Q: How can a binder grip a surface made largely of loops and crowded with aspartates? Those charged groups are comfortable in water, and only a few nonpolar side chains lie among them. That is the problem at this site on basic blue protein from Malvaceae, and the starting point is a 79-residue minibinder.

Target sequence: MRRRAIIMVILMVLQFGAIHSKPTTYMVGDEDGWDSGLDMEGWTKGKTFHAGDFLVFTYDGQQFDVAVVNQTGHDSCSLNEGAKVFHSGNDKIQLAFGANYFIDTVADLCAAGMKMAINATAPPPSV

Starting binder: SELLAQFEGLTPPSPEERRAVEAARQKLLAELAKLKAQLKEAKEQFAAGPTEALREKIRSLKAQRWEVSGKIRELAPLQ

Predicted starting complex, target first:
Amino acid sequence: MRRRAIIMVILMVLQFGAIHSKPTTYMVGDEDGWDSGLDMEGWTKGKTFHAGDFLVFTYDGQQFDVAVVNQTGHDSCSLNEGAKVFHSGNDKIQLAFGANYFIDTVADLCAAGMKMAINATAPPPSV
Amino acid sequence: SELLAQFEGLTPPSPEERRAVEAARQKLLAELAKLKAQLKEAKEQFAAGPTEALREKIRSLKAQRWEVSGKIRELAPLQ
Repeated sequence: MRRRAIIMVILMVLQFGAIHSKPTTYMVGDEDGWDSGLDMEGWTKGKTFHAGDFLVFTYDGQQFDVAVVNQTGHDSCSLNEGAKVFHSGNDKIQLAFGANYFIDTVADLCAAGMKMAINATAPPPSV
Repeated sequence: SELLAQFEGLTPPSPEERRAVEAARQKLLAELAKLKAQLKEAKEQFAAGPTEALREKIRSLKAQRWEVSGKIRELAPLQ
């Protein structure tokens, strides 16, 4: 009885206590931030993103914004129903599992490169 | 712009006015693309050999890009 209860507690602790590493926080565009001149494809290249990671968008809120959109909104540089729009100039946004899409709401700025698509996979197990 | 905002409430823009707005838009988009290319090159040069001259060039190019982007944003409602 006591040995089986101890084993069950150990299994529960092992199952819950070491599943995933801490989230990574990325500064979008590094020191340049979220800007019309940023090569967003170049910035994402070589990075591996996981669900629960954070993106920090730093920008001039008088000039730019950030919208979380679906694939249609990203591809057409438009706001879909349910899109979330941020204007603060410093937004920390958590990545969901799967595809995440971000645009500037001004179509010409979005089309000029202020758009980003990120696929976030399952977080890695911790050591 | 202030002038075009005053116009929109009264009469539709003329074909000449629409062509002028489109020409301004295309010029700004071309300038933005040029500044992106110049900034990429300057940053590559800075990474290969940092100098104060390249740092100031990068700062100047970023300021120019910021101004062009603002003009593109101002034109958006006129389209």

A: The binder presents two helices. Helix 2 pairs Arg25 with target Asp108 and Lys43 with target Asp32. Helix 3 adds more positive charges and sets Trp66, Ser69 and Ile72 against target Gln63, Phe64 and Leu109, respectively. All structures and binding effects here come from computation, not measurement. Each candidate is compared with the template, meaning the best design so far.

Q: Does the Glu67Asn candidate hold on to the target more tightly?

A: Seemingly not; its predicted grip stays similar, and the template is unchanged. Glu67, on helix 3, only grazes target Gln63, and asparagine finds no lasting partner. Removing a negative charge might seem useful against an acidic target, but this one probably lies too far out to matter.

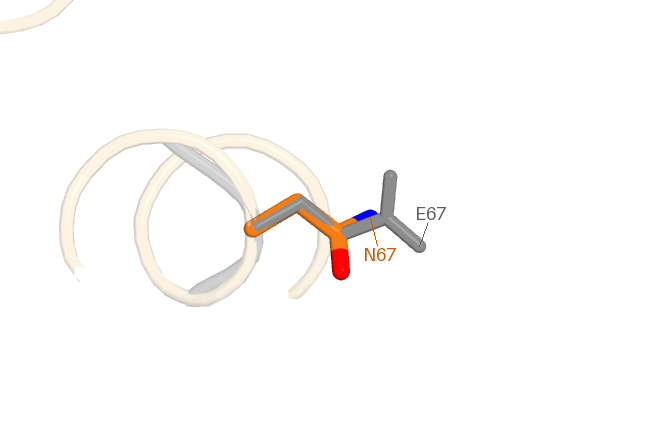
Glu67Asn, with the old side chain gray and the new one orange; target residues, blue in close-ups, are too distant to be drawn here. Each close-up shows one of several predicted models, with close polar atoms joined by dashes; only those that persist from model to model count as bonds in the text.

Q: Does Ile72Leu with Ala76Gly lose or gain affinity?

A: It loses a great deal of predicted affinity and is set aside. In the template, these helix 3 residues rest against target Leu109 and brush target Val106, respectively. The candidate cannot be placed reliably on the target. Leucine's different branching may fit poorly, or glycine may loosen the helix, but the two effects cannot be separated.

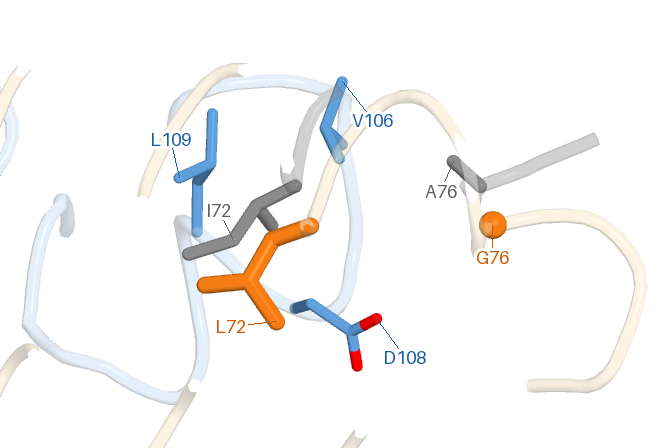
Ile72Leu and Ala76Gly beside target Val106, Asp108 and Leu109.

Q: Is the binder improved by Trp66His with Gln79Met?

A: It appears not; computed binding hardly changes, so the template stays. Histidine keeps tryptophan's hydrogen bond to target Asp60 and leans on Asp60 and Phe64 instead of Gln63. At binder loop position 79, methionine gives up a faint contact with target Asp108. Elsewhere, binder Arg65 loses its salt bridge to target Asp35, and binder Ser69 its hydrogen bond to target Ser36.

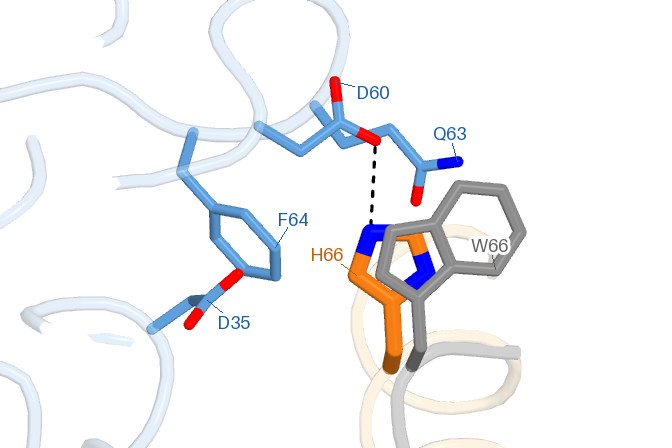
Trp66His with target Asp35, Asp60, Gln63 and Phe64.

Q: Is Ser69Tyr predicted to strengthen or weaken binding?

A: To weaken it greatly, so serine stays. This small helix 3 residue hydrogen-bonds to target Ser36 and sits against target Phe64. With tyrosine, no dependable bound arrangement emerges. It also carries a hydroxyl, but at the end of a ring probably too large for the space.

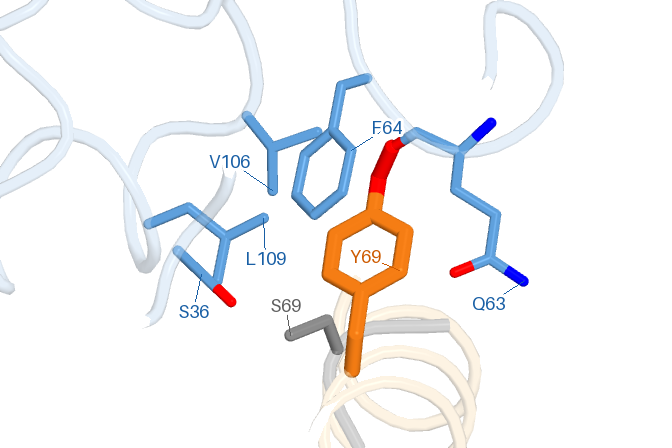
Ser69Tyr among target Ser36, Gln63, Phe64, Val106 and Leu109.

Q: Does Glu67Val give a tighter hold?

A: Seemingly not; the modelled hold is similar, and valine is not kept. The glancing contact with target Gln63 disappears, as it does with asparagine. Acidic, neutral polar and nonpolar side chains fare alike, suggesting that this position contributes little.

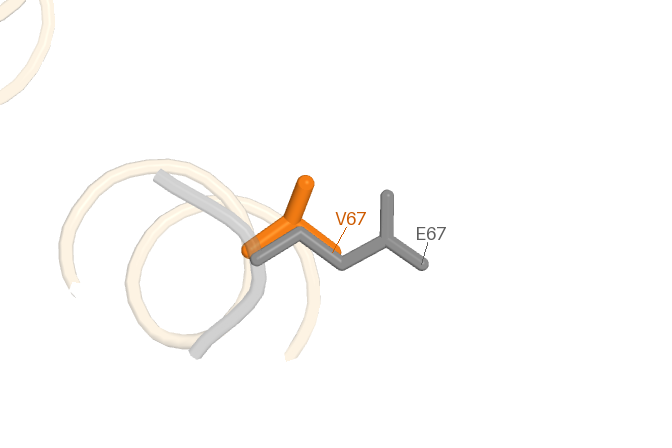
Glu67Val, with no target residue near enough to be drawn.

Q: Is affinity lost or gained with Gly70Tyr and Gln79Asn?

A: It is predicted to be lost, and neither is adopted. Gly70 on helix 3 scarcely reaches target Gln63, whereas tyrosine presses against it. Binder residue 79 skims target Asp108 either way. The contacts don't explain the loss, but added contact evidently need not help.

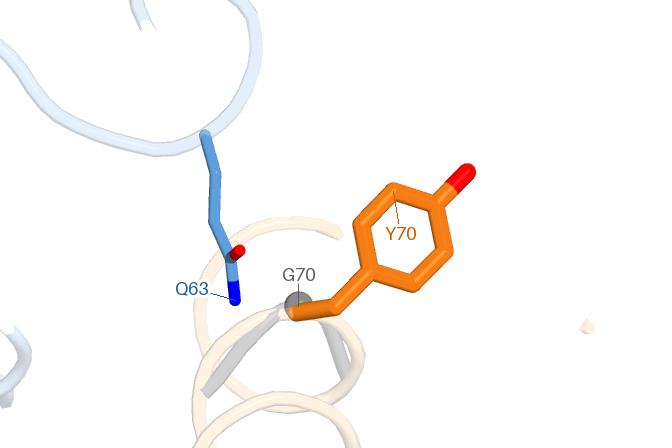
Gly70Tyr next to target Gln63.

Q: Does Ile72Arg improve the binder?

A: It appears not; predicted binding worsens sharply, so isoleucine stays. The template's nonpolar contact with target Leu109 gives way to a complex too uncertain to interpret. Although the site is acidic overall, this spot probably suits a long, charged side chain poorly.

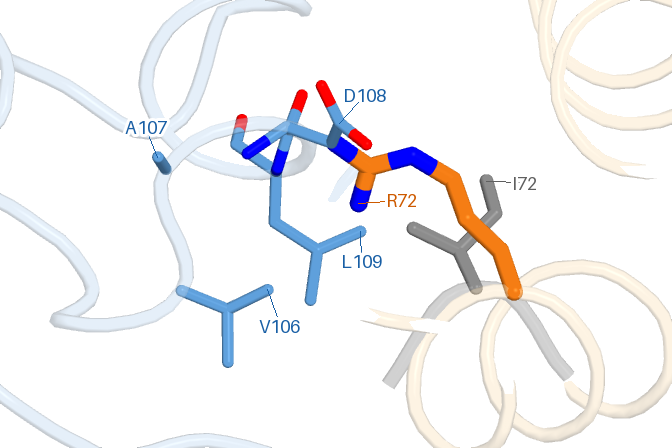
Ile72Arg laid onto the template's pose, with target Val106, Ala107, Asp108 and Leu109.

Q: Should Ile72Phe be expected to strengthen or weaken binding?

A: The prediction is much weaker binding, and the candidate is dropped. Phenylalanine still meets target Leu109 and also reaches Asp108, to which binder Gln79 now hydrogen-bonds. On helix 2, however, Leu29 leaves target Asp108 and Lys36 loses its hydrogen bond to the backbone of target Ala112. The larger ring may wedge that helix away.

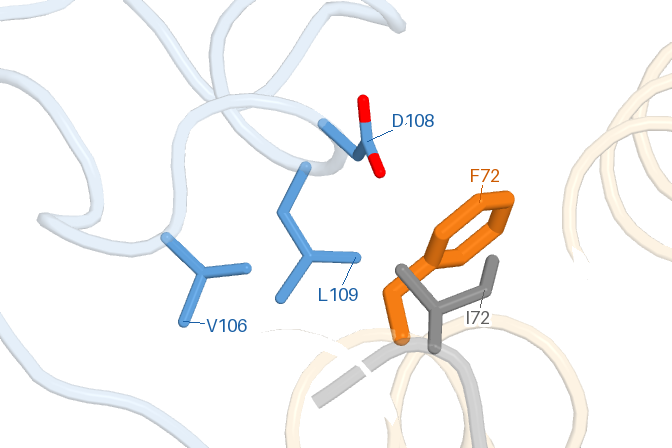
Ile72Phe facing target Val106, Asp108 and Leu109.

Q: Does a candidate with Lys62Ala and Ile72Thr grip more tightly?

A: Seemingly not; its computed grip loosens severely, and the template stands. Alanine cannot form the salt bridge that Lys62, on helix 3, makes with target Asp32. Threonine keeps isoleucine's branching but offers target Leu109 a smaller, more polar partner. No convincing placement is found, and either replacement could be responsible.

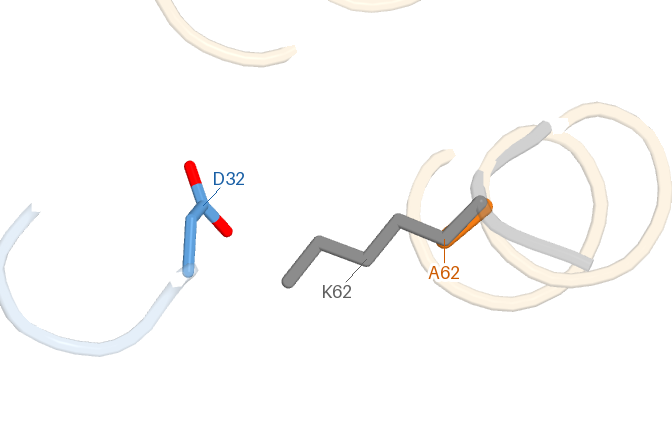
Lys62Ala overlaid on the template's pose, with target Asp32.

Q: Does Ile72Lys gain or lose affinity relative to the template?

A: It loses heavily in the prediction and is not retained. As with arginine, the binder has no well-defined position on the target. Lysine's flexible, charge-tipped chain seems a poor substitute for compact hydrocarbon against target Leu109.

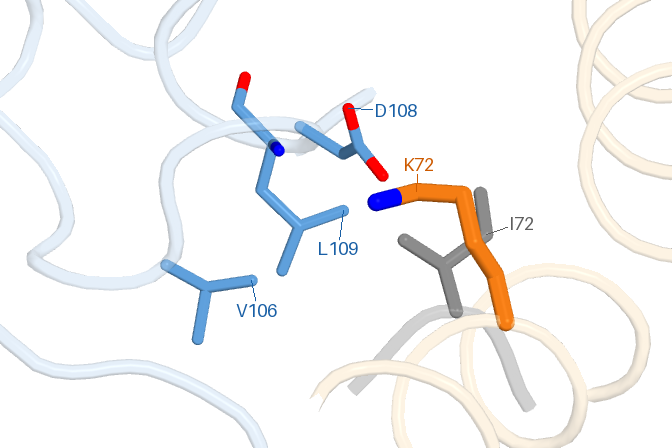
Ile72Lys superimposed on the template's pose, near target Val106, Asp108 and Leu109.

Q: Is the binder improved by Trp66His alone?

A: It appears so; predicted binding improves, and this becomes the template. Histidine retains the hydrogen bond to target Asp60 and the packing against Gln63, adds packing against Asp60, and loses the backbone hydrogen bond to Gln63. The smaller ring may settle more easily beside the aspartate. Binder Arg65 trades its salt bridge with target Asp35 for contact with target Ser36, while binder Ser69 loses its hydrogen bond there. The earlier pairing suggests that Gln79Met offsets the benefit, though the contacts don't show how.

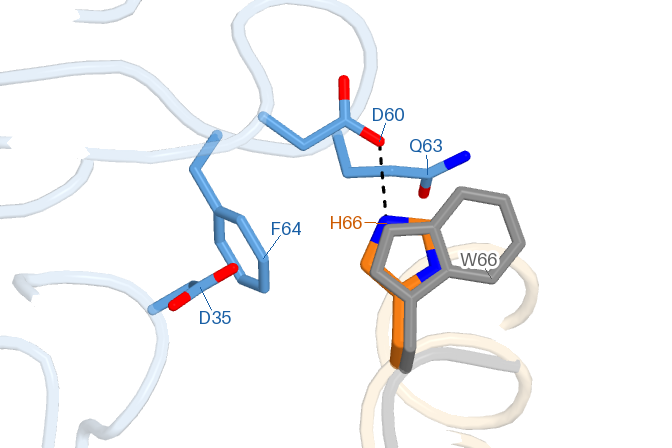
Trp66His alone, with target Asp35, Asp60, Gln63 and Phe64.

Q: Do Lys36Tyr and Arg65Gln together tighten the hold?

A: Seemingly not; the predicted hold loosens, so neither carries forward. Binder Lys36 lies against target Leu38 and hydrogen-bonds to the backbone of Ala112; tyrosine exchanges both for contact with target Gly37. On helix 3, glutamine shifts position 65's packing and hydrogen bond from target Ser36 to Gly37. Losing the lysine's bond may matter, but this pair alone cannot establish that.

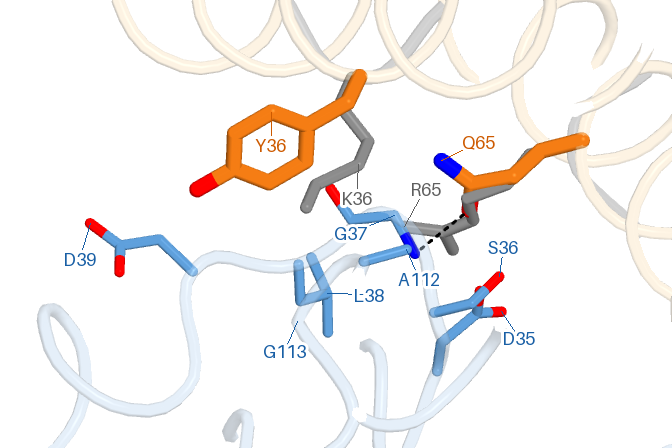
Lys36Tyr and Arg65Gln with target Asp35 through Asp39, Ala112 and Gly113.

Q: Is Arg65Gln by itself predicted to strengthen or weaken binding?

A: Neither; predicted binding stays about the same, and so the template is kept. Where arginine engages target Ser36, glutamine hydrogen-bonds to Asp35, Ser36 and the backbone of Gly37. Binder Lys40 also gains a salt bridge to target Asp39. These polar contacts may only repay the cost of displacing water. The result points to Lys36Tyr as the likely burden in the preceding pair.

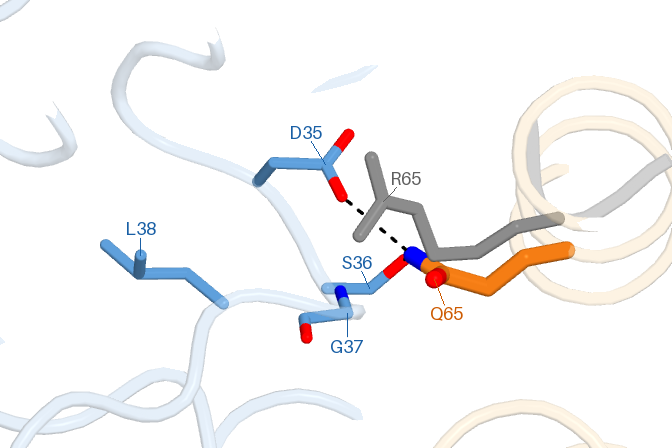
Arg65Gln beside target Asp35, Ser36, Gly37 and Leu38.

Q: Do Gly70Gln and Arg73Lys bring a loss or a gain in affinity?

A: A predicted loss, and both are left behind. Arg73, on helix 3, forms salt bridges with target Asp65 and Asp104 while lying along Gln63, Phe64, Val106 and Leu109. Lysine hydrogen-bonds to the target backbone at Gln62 and Gln63, but loses both bridges and packs only against Gln63. Binder Gln70 makes just fleeting contacts. Arginine's broad guanidinium group probably offers more than charge alone, although its effect is not isolated.

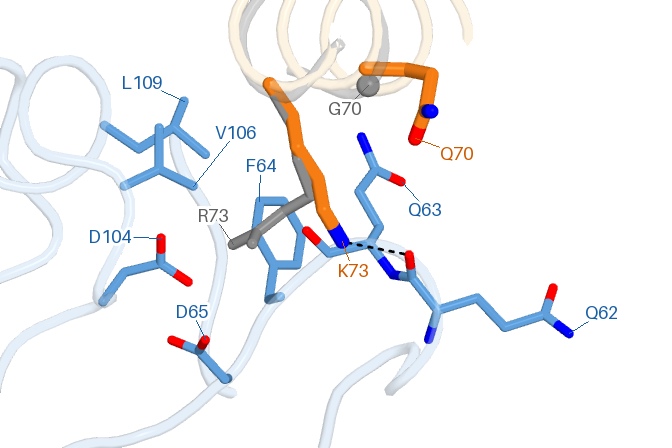
Arg73Lys and Gly70Gln with target Gln62 through Asp65, Asp104, Val106 and Leu109.

Q: Does Arg65Ile make a better binder?

A: It appears so; computed binding improves, and the candidate becomes the template, keeping His66. Isoleucine gives up arginine's hydrogen bond to the backbone of target Ser36 and nestles against Ser36 and Gly37. Binder Lys36 and Ser69 both gain hydrogen bonds to that target serine. Since glutamine also removes the charge without helping, the benefit plausibly comes from a compact, nonpolar fit against the loop.

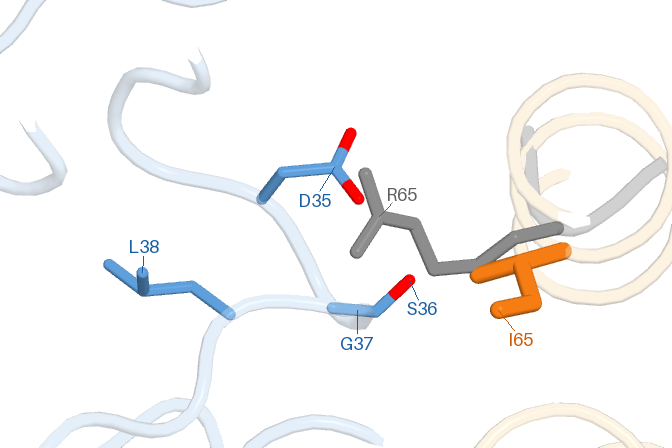
Arg65Ile beside target Asp35, Ser36, Gly37 and Leu38.

Q: Is Ser69Glu expected to strengthen or weaken binding?

A: It is expected to weaken it, so serine remains. Glutamate keeps serine's partners, target Ser36 and Phe64, and reaches Leu109, but brings its negative charge close to target Asp35. Binder His66 also loses its hydrogen bond to target Asp60. Repulsion and crowding probably outweigh the added contacts, and crowding would fit the tyrosine result too.

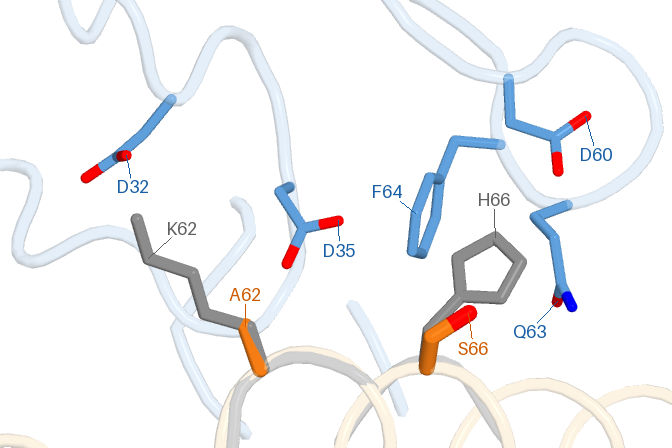
Ser69Glu among target Asp35, Ser36, Gly37, Gln63, Phe64 and Leu109.

Q: Does the binder hold more tightly with Lys62Ala and His66Ser?

A: Seemingly not; its modelled grip is far looser, and the template is unchanged. Alanine removes the charge that pairs with target Asp32, while serine removes the ring that meets target Asp60 and Gln63. The resulting complex is too uncertain to read. Both candidates containing Lys62Ala fare badly, but each carries another replacement that could account for it.

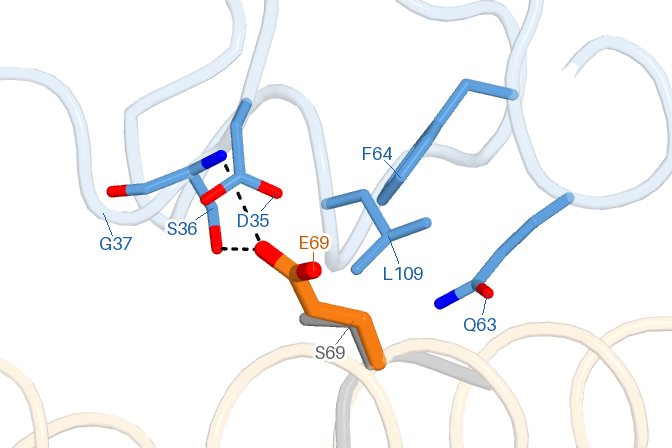
His66Ser and Lys62Ala laid onto the template's pose, with target Asp32, Asp35, Asp60, Gln63 and Phe64.

Q: Does Pro13Gly with His66Phe lose or gain affinity?

A: It gains predicted affinity and becomes the template. Phenylalanine cannot make histidine's hydrogen bond to target Asp60, but the backbone hydrogen bond to Gln63 survives, and the ring lies against target Asp60, Gln63 and Phe64. Binder position 13, in a loop, has no persistent target contact before or after. Broader aromatic packing is the likelier explanation, though a contribution from glycine cannot be excluded.

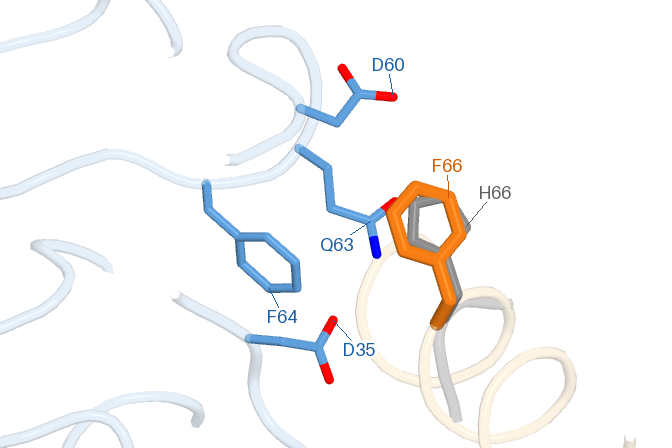
His66Phe with target Asp35, Asp60, Gln63 and Phe64.

Q: Which design is best overall?

A: This latest template, which differs from the start by Pro13Gly, Arg65Ile and Trp66Phe. Its predicted binding is far better than the starting design's, and its interface is modelled with confidence.

Its sequence: SELLAQFEGLTPGSPEERRAVEAARQKLLAELAKLKAQLKEAKEQFAAGPTEALREKIRSLKAQIFEVSGKIRELAPLQ

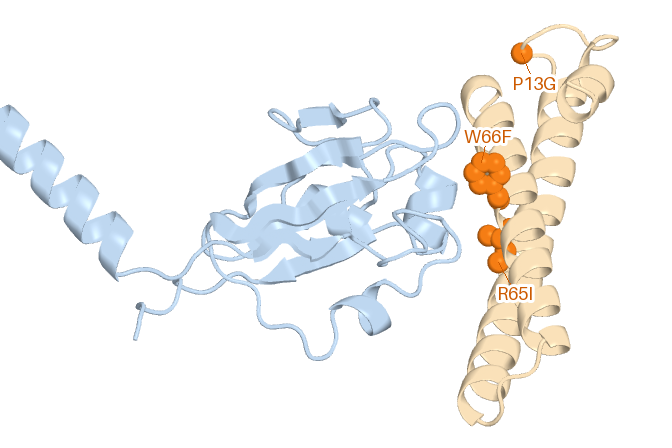
The whole final complex, with the target pale blue, the binder pale orange and the side chains that differ from the start as orange spheres.

Q: What does this target want from a binder?

A: The predictions favor positive charges placed at particular aspartates, around a closely fitted, uncharged centre. Binder Arg25 pairs with target Asp108, binder Lys43 and Lys62 with target Asp32, and binder Arg73 with target Asp65 and Asp104. On helix 2, Leu29 rests against target Asp108, and Lys36 bonds to the target backbone at Ser36 and Ala112.

In the centre of helix 3, they favor isoleucine at 65 against target Ser36 and Gly37, a modest aromatic ring such as phenylalanine at 66, a small serine at 69, and isoleucine at 72 against target Leu109. Binder position 67 appears tolerant.

They disfavor bulk or negative charge at binder position 69, and positive charge or a large ring at 72. Paired replacements also suggest caution about enlarging Gly70 or giving up Lys36, Lys62 or Arg73. Even on this acidic surface, the predictions reward side chains that fit their immediate surroundings over those that merely add charge or contacts.